# Fitting a helical minibinder to a partly nonpolar surface

The site posed a problem of mixed chemistry. Its helices displayed aliphatic and aromatic side chains among hydroxyl, amide and charged groups, so a partner had to cover nonpolar surface while accommodating polar neighbors. It belonged to a ribosomal protein eL8/eL30/eS12/Gadd45 domain-containing protein from Actinopteri.

Target sequence: MQSPGKSLKEALLCAQSEDRLTVGVYESAKIMTDDPDSVSFCVLAMDEEFECDIALQIHFTLIQSFCFDNDISIVRVSDMQRLVEIVGDKAEQLEDAHCVLITNPAEGSWEDPALEKLHLFCEESRRLNDWVPEISLPER

Starting 63-residue minibinder: SRRRRRIRRQKRRRLIRLRNQLSILEFYYKALGEDSEEYKELIEMMEDRMAVLKQRIRELEAQ

The predicted pose of the binder on its target:
């Protein structure tokens, strides 16, 4: 299995190219509430701001609970700057990049192999009782 | 049997996770105060999620 960080970067870039990224903790919580079946993967950025912001902590708790209920694969990253570099075209929308969702592809579209590998990684992590595994995004 | 032990371990792990999530939300709910106008929408989402978690716990405990 290739590095989960490489797979995550590839999956994010693929979803970005197909306009299948949702960025922002509030926007993500809304989609999870309204249409959880549309969500394929979830990334939480748990950085220094997260540690000091009760509203952000609450949103993360809600999002994790939704992912657990709906069998949505979820990971955490600690390096917000690297995440922003990958999803960059949404930079003017990045008043909040603490949550990034990958949504389902159009019906009949090619399935992303990197995303498939991430699902397997998350399934194995849950078997080991690590429900929101940390992934380190690769440097360039 | 091996199958029965596996099912009980899975149930226990699910209960622990559900209870932990509920406890965390209850902690935050008390910290914000239910009358906070600034966080009204967030409080409503928390209330809905806590109700779901309580129901899931009741259902799992009844099995």
């Amino acid at each position: 299995m290739q590095s989960p960080g490489k797979s995550l970067k590839e999956a994010l870039l693929c979803a970005q190219s197909e306009d299948r990224l949702t960025v922002g903790v509030y926007e993500s919580a809304k989609i999870m509430t309204d249409d959880p079946d549309s969500v394929s993967f979830c990334v939480l950025a748990m950085d220094e701001e997260f540690e000091c912001d009760i509203a952000l902590q609450i949103h993360f708790t809600l999002i994790q609970s939704f992912c657990f209920d709906n069998d949505i694969s979820i990971v955490r990253v600690s390096d917000m700057q690297r995440l922003v570099e990958i999803v960059g075209d949404k930079a003017e929308q990045l008043e909040d990049a603490h949550c990034v969702l990958i949504t389902n592809p159009a019906e009949g579209s090619w399935e992303d192999p990197a995303l498939e590998k991430l699902h397997l990684f998350c399934e194995e992590s849950r078997r080991l009782n690590d429900w929101v595994p940390e992934i380190s995004l690769p440097e360039r | 049997s091996r199958r029965r032990r596996r099912i009980r371990r899975q149930k226990r792990r699910r209960l622990i996770r559900l209870r932990n999530q509920l406890s965390i939300l209850e902690f935050y709910y008390k910290a914000l105060g239910e009358d906070s106008e600034e966080y009204k929408e967030l409080i409503e989402m928390m209330e809905d999620r806590m109700a779901v978690l309580k129901q899931r716990i009741r259902e799992l405990e009844a099995q």

The binder met the site with two helices joined by a loop. All structures and outcomes were computed, and none was checked by experiment. Each trial altered the best sequence so far, called the working design.

## Trial 1: Leu32Tyr and Glu41Lys

Binder Leu32, in the first helix, rested against target Ile58, while Glu41, in the second, hydrogen-bonded to target Tyr26. The binder bearing both substitutions was predicted to underperform the starting design badly. Tyr32 met target Ile54 instead, Lys41 found no steady partner, and binder Leu42 lost target Ala55. Either substitution could have been responsible.

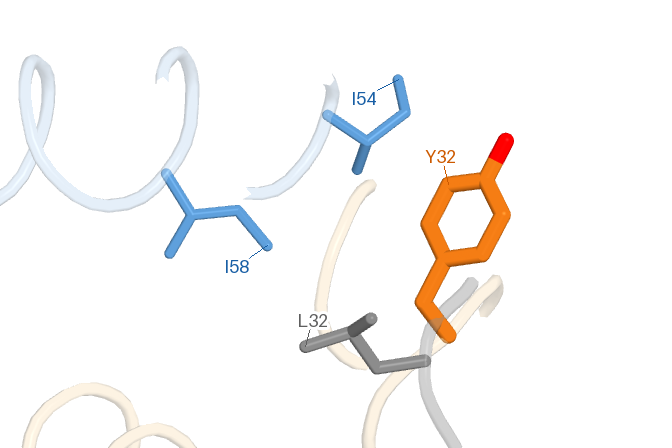
Leu32Tyr beside target Ile54 and Ile58, with the old side chain gray, the new one orange and target residues blue. Only one of the repeated predictions is pictured each time, with dashes for its possible hydrogen bonds; the text counts only contacts that most of the models share.

## Trial 2: Arg17Ile and Leu32Val

In the first helix, Arg17 lay against target Phe68 and Trp131, and Leu32 against target Ile58. If tested, this variant would be expected to come out ahead, and it became the working design. Ile17 kept both aromatic partners, Val32 touched target Ile54, and binder Arg14 and Leu18 reached target Phe68. Nonpolar isoleucine plausibly suited the rings, though its contribution was not isolated.

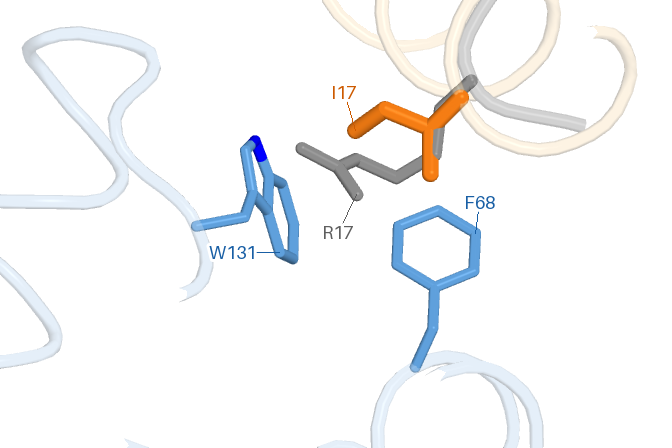
Arg17Ile beside target Phe68 and Trp131.

## Trial 3: Gln21Thr and Val32Gln

Gln21, in the first helix, now hydrogen-bonded to target Ser65, and Val32 touched target Ile54. With both substitutions, predicted affinity was preserved, and the working design stood. Thr21 touched the serine without bonding, while Gln32 only grazed the target, suggesting that neither original interaction was essential.

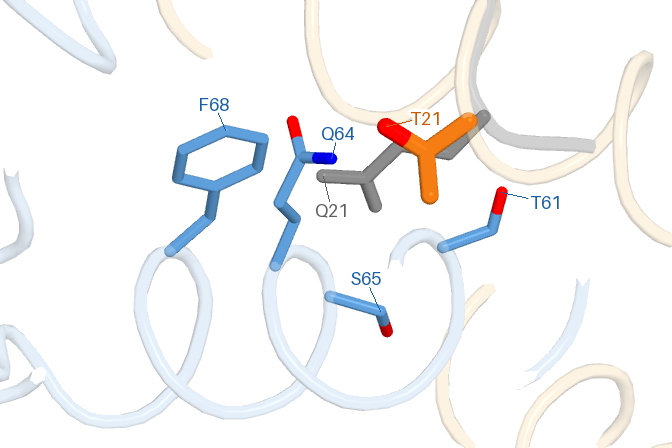
Gln21Thr among target Thr61, Gln64, Ser65 and Phe68.

## Trial 4: Arg13His

Arg13, in the first helix, only brushed Asn129 in a target loop. The binder bearing histidine was predicted to perform like the working design and was not adopted. His13 settled against that asparagine, but binder Val32 lost target Ile54, perhaps an even exchange.

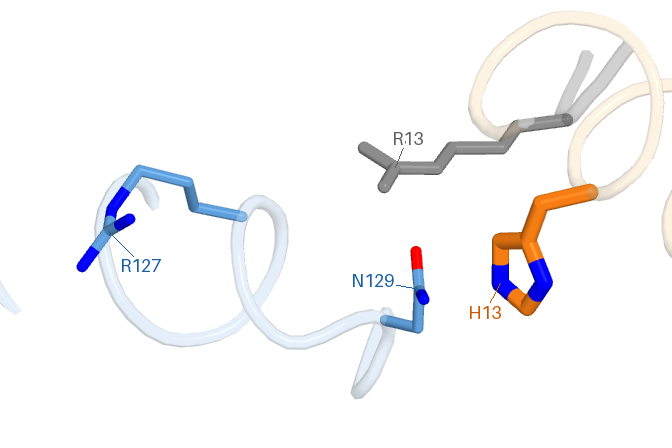
Arg13His near target Arg127 and Asn129.

## Trial 5: Leu25Met and Tyr28Ala

Along the first helix, Leu25 covered target Thr61 and Leu62, and Tyr28 spanned target Ile54, Gln57 and Ile58. In a test, the variant would be expected to fall far behind the working design. No reliable bound arrangement emerged. Removing the ring probably sacrificed packing, although flexible methionine may also have contributed.

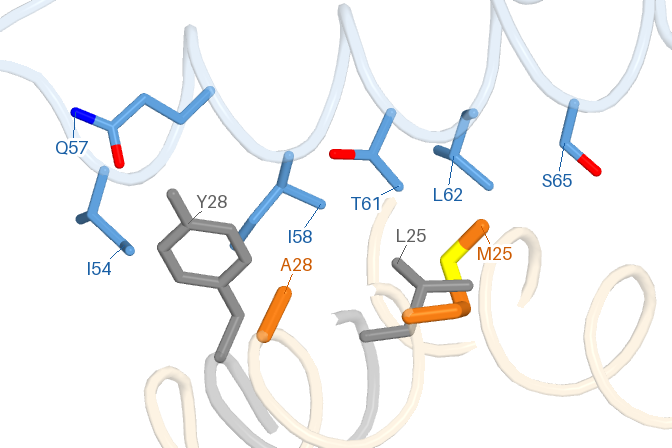
Tyr28Ala and Leu25Met with target Ile54, Gln57, Ile58, Thr61, Leu62 and Ser65.

## Trial 6: Arg14Ala and Leu42Phe

Arg14 leaned on target Phe68, while Leu42, in the second helix, nestled among target Ala55, Ile58 and His59. Where both were replaced, predicted affinity dropped sharply, and the binder could not be placed with confidence. Crowding by phenylalanine was plausible, but this trial could not separate it from the loss of arginine.

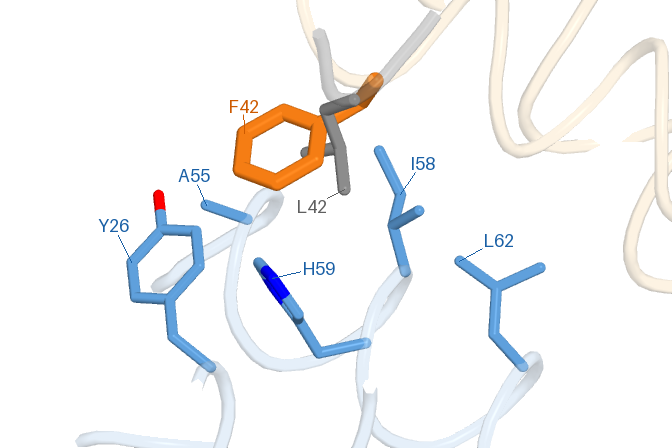
Leu42Phe among target Tyr26, Ala55, Ile58, His59 and Leu62.

## Trial 7: Tyr28Ile

Tyr28 lay across target Ile54, Gln57 and Ile58. The binder bearing isoleucine greatly underperformed the working design in the prediction. Of those partners, Ile28 retained only Ile58, and binder Gln21 lost its hydrogen bond to target Ser65. The shorter, β-branched side chain apparently could not cover the same patch.

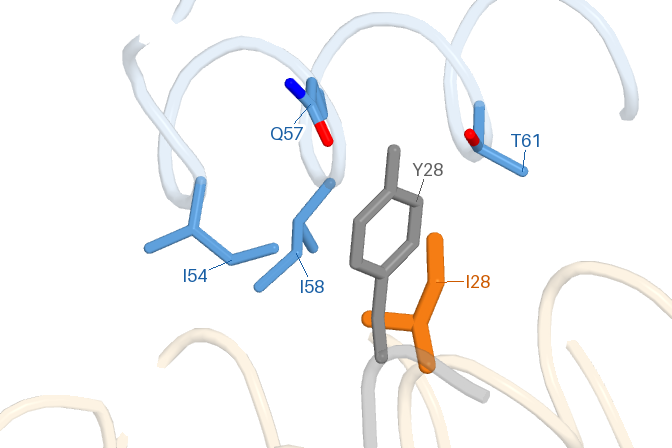
Tyr28Ile beside target Ile54, Gln57, Ile58 and Thr61.

## Trial 8: Tyr28Val and Arg49Asn

Tyr28 covered the patch around target Ile58. Arg49, in the second helix, lay along target Leu62, Ser65 and Phe66, hydrogen-bonding to the serine and forming a salt bridge with target Asp69. If tested, the pair would be expected to trail the working design by a wide margin. The binding geometry was uncertain, perhaps because both helices had lost reach.

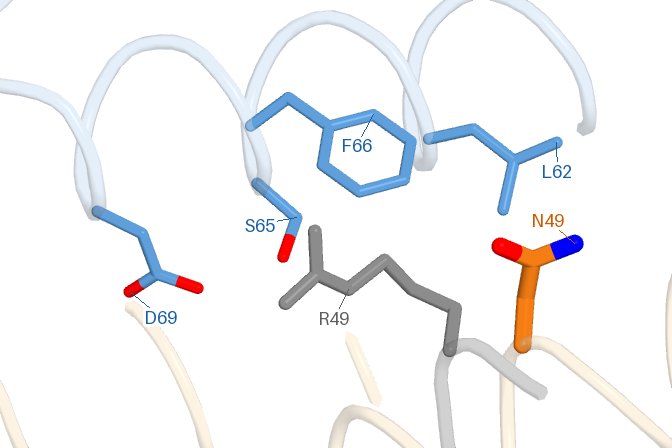
Arg49Asn with target Leu62, Ser65, Phe66 and Asp69.

## Trial 9: Gln21Met

Gln21 touched and hydrogen-bonded to target Ser65. With methionine there, computed affinity held steady, and the working design was unchanged. Met21 contacted target Gln64, Ser65 and Phe68, so broader packing may have offset the missing hydrogen bond.

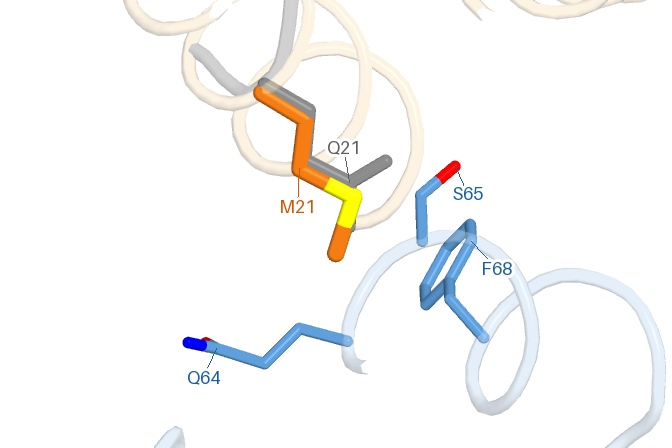
Gln21Met beside target Gln64, Ser65 and Phe68.

## Trial 10: Arg49Met

Arg49 combined packing against target Leu62, Ser65 and Phe66 with polar bonds to target Ser65 and Asp69. The binder bearing methionine was predicted to outperform the working design and replaced it. Met49 kept the packing without those bonds, while binder Tyr28 gained a hydrogen bond to target Gln57. Methionine probably covered this largely nonpolar patch without the cost of partly burying a charge.

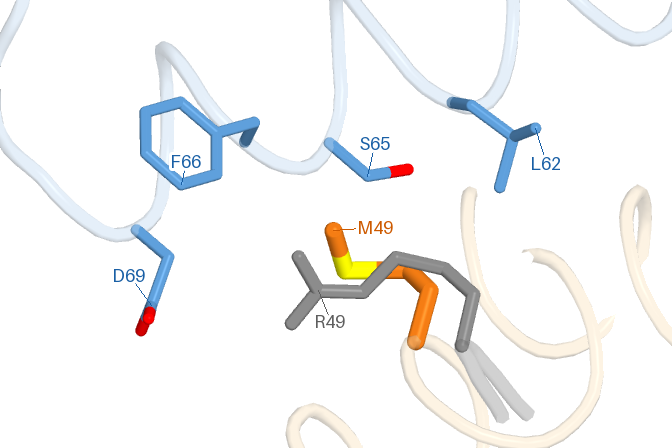
Arg49Met with target Leu62, Ser65, Phe66 and Asp69.

## Trial 11: Tyr28Leu

Tyr28 now hydrogen-bonded to target Gln57 as well as covering target Ile54 and Ile58. If tested, the leucine variant would be expected to finish far behind the working design. It yielded no dependable complex. In this setting, an aliphatic side chain seemed insufficient to replace the ring and its hydroxyl.

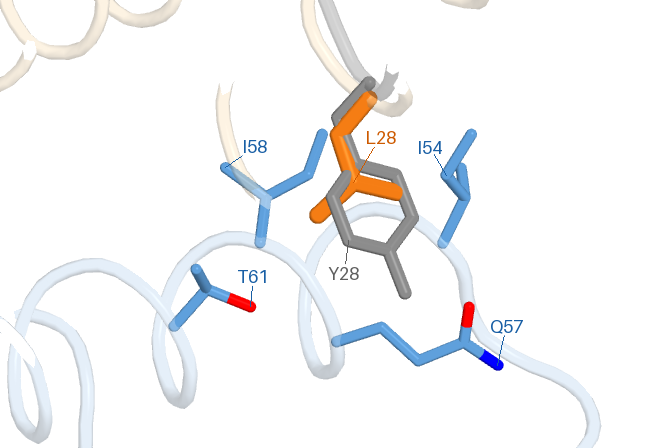
Tyr28Leu laid onto the earlier design's pose, with target Ile54, Gln57, Ile58 and Thr61.

## Trial 12: Ile17Pro

Ile17 sat against target Phe68 and Trp131. Where proline replaced it, predicted affinity was preserved, and isoleucine stayed. Pro17 touched both rings. Proline usually strains a helix, but here its nonpolar ring apparently supplied adequate contact.

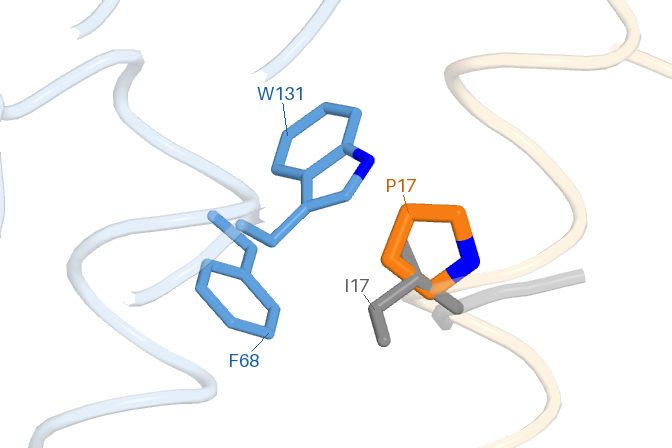
Ile17Pro beside target Phe68 and Trp131.

## Trial 13: Leu42Phe

Leu42 fitted among target Ala55, Ile58 and His59. The binder bearing phenylalanine was predicted to fall far short of the working design, and its placement was unresolved. This substitution alone was therefore enough to cause a loss like that in trial 6, probably because the ring exceeded the available space.

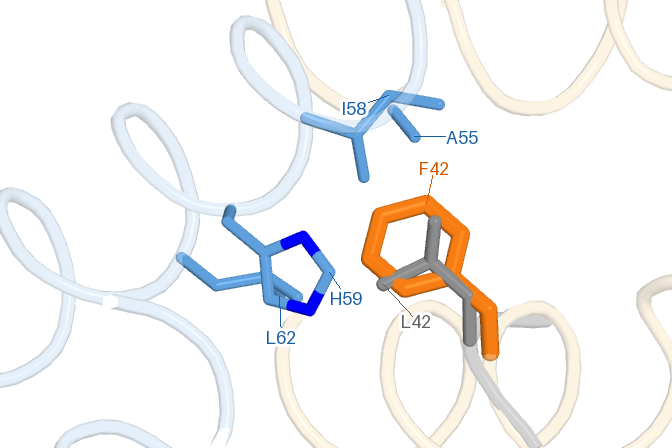
Leu42Phe laid onto the earlier design's pose, with target Ala55, Ile58, His59 and Leu62.

## Trial 14: Met45Leu and Met49His

Both second-helix methionines touched target Leu62, and Met49 also reached target Ser65 and Phe66. In a test, the variant would be expected to come out far behind the working design. Leu45 scarcely reached target Leu62, whereas His49 retained its predecessor's partners. Looser packing at 45 or a polar ring at 49 could have explained the loss.

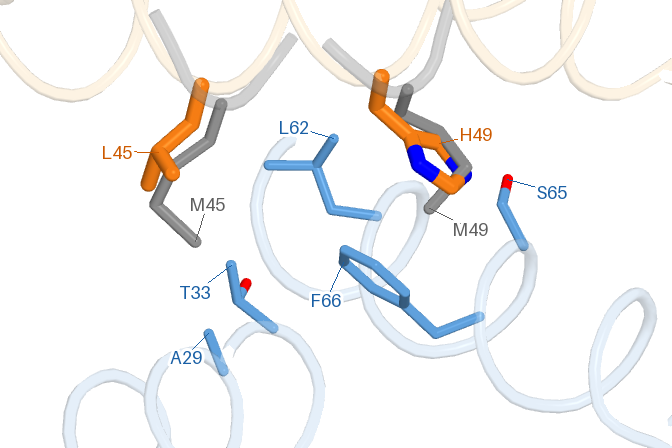
Met49His and Met45Leu with target Ala29, Thr33, Leu62, Ser65 and Phe66.

## Trial 15: Ile24Gln and Tyr28Leu

Ile24 touched target Thr61, one helical turn from Tyr28 on target Ile54, Gln57 and Ile58. With both substitutions, modelled affinity was maintained, though neither was adopted. Gln24 kept its partner, and Leu28 met target Gln57, Ile58 and Thr61. Comparison with trial 11 implied that glutamine compensated for the leucine, but the contacts did not reveal how.

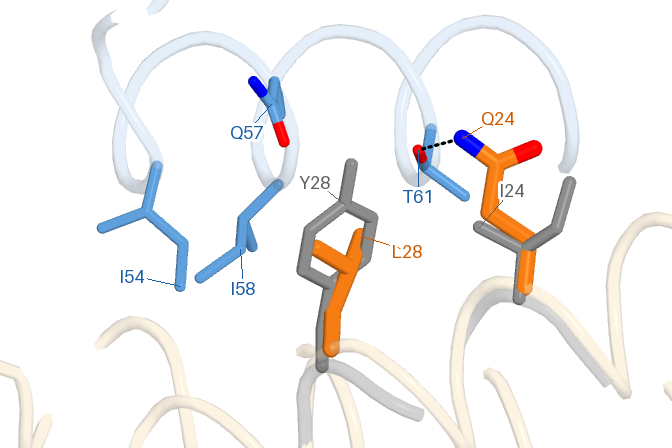
Tyr28Leu and Ile24Gln with target Ile54, Gln57, Ile58 and Thr61.

## Trial 16: Arg13Lys and Leu25Phe

Arg13 now touched target Asn129 and hydrogen-bonded to the backbone of target Arg127, while Leu25 covered target Thr61 and Leu62. The binder bearing both substitutions was predicted to underperform the working design severely. No trustworthy pose was found. Phenylalanine may have crowded the interface, although lysine could not be excluded as a cause.

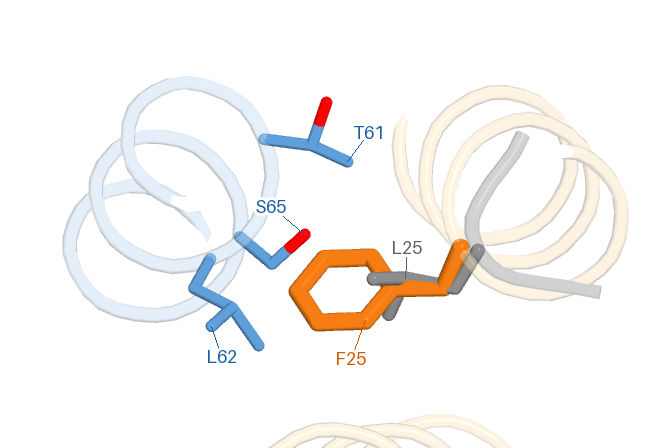
Leu25Phe laid onto the earlier design's pose, with target Thr61, Leu62 and Ser65.

## Trial 17: Leu18Tyr and Val52Leu

Leu18, in the first helix, grazed target Phe68, and Val52, in the second, grazed target Asp69. If tested, this variant would be expected to come out ahead, and both substitutions entered the working design. Tyr18 lay against target Phe68 and Asp69 and hydrogen-bonded to the latter, while Leu52 remained marginal. Tyrosine's ring and hydroxyl seemed suited to this mixed patch, but neither substitution was tried alone.

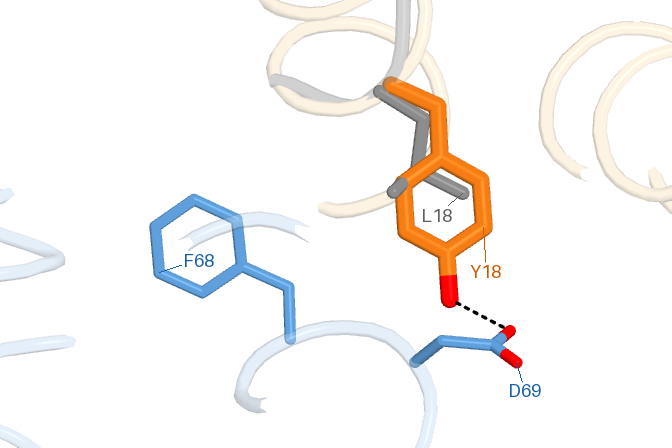
Leu18Tyr beside target Phe68 and Asp69.

## Trial 18: Tyr18Met and Glu41Lys

Tyr18 engaged target Phe68 and Asp69, whereas Glu41 by now only skimmed target Tyr26. Where both were replaced, predicted affinity was preserved, and the working design stood. Met18 touched the aspartate and Lys41 had no stable contact, suggesting that tyrosine's hydrogen bond was dispensable. The tolerance of lysine also cast suspicion on Leu32Tyr in trial 1, although the backgrounds differed.

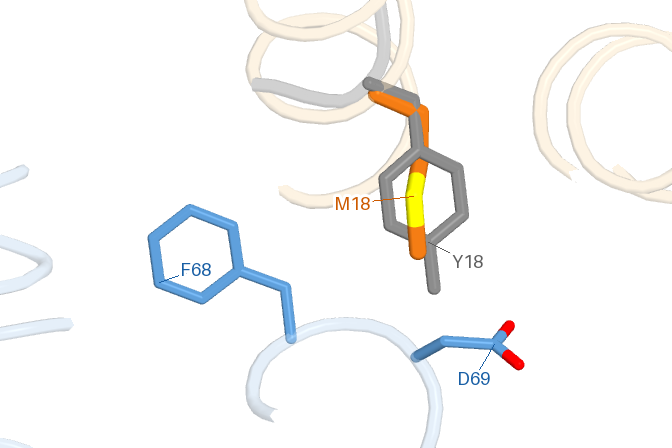
Tyr18Met beside target Phe68 and Asp69.

## Trial 19: Arg6Ala and Met49Leu

Arg6, early in the first helix, made no lasting target contact, while Met49 covered target Leu62, Ser65 and Phe66. The binder bearing both substitutions was predicted to perform far worse than the working design. Ala6 remained unengaged, but Leu49 met target Tyr26 and Ala29 instead, and binder Gln21 lost a hydrogen bond to the backbone of target Thr61. Branched leucine may have favored a shifted pose.

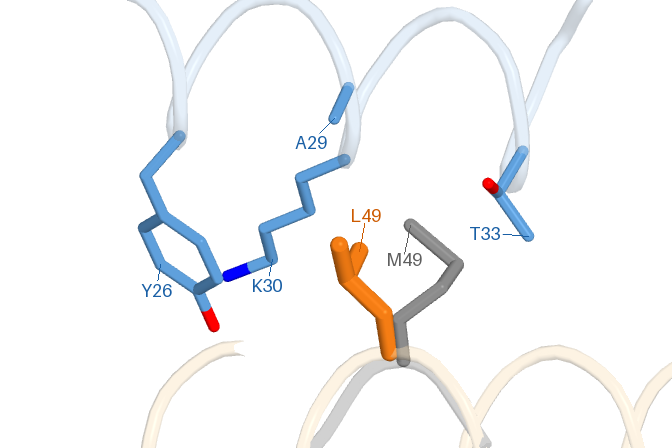
Met49Leu, with the old binder laid onto the new pose, near target Tyr26, Ala29, Lys30 and Thr33.

## The final design and the target's preferences

The best design came from trial 17 and carried Arg17Ile, Leu18Tyr, Leu32Val, Arg49Met and Val52Leu. Its interface was modelled with confidence, and it was predicted to bind far better than the starting design.

Final sequence: SRRRRRIRRQKRRRLIIYRNQLSILEFYYKAVGEDSEEYKELIEMMEDMMALLKQRIRELEAQ

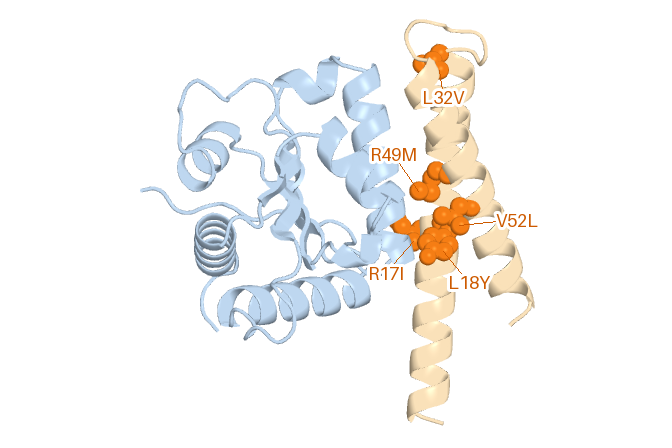
The final complex, with the target pale blue, the binder pale orange and side chains that differ from the start as orange spheres.

The predictions favored a closely fitted nonpolar core over target Ile58, Leu62 and Phe66, formed by binder leucines at 25 and 42 and methionines at 45, 46 and 49. At 49, a flexible, uncharged chain was preferred even to a salt-bridging arginine. Tyrosine was the dependable choice at 28, covering target Ile54 and Ile58 while bonding to target Gln57; leucine matched it only alongside binder Gln24.

Around target Phe68, Asp69 and Trp131, the favored designs carried a nonpolar residue at 17 and tyrosine or methionine at 18. Binder positions 13, 21 and 41 tolerated some variation. The predictions argued against phenylalanine at 42 and against shrinking Tyr28 on its own. Less certainly, because they arrived with other substitutions, aromatic residues at 25 and 32, leucine at 45, and asparagine, histidine or leucine at 49 were also disfavored.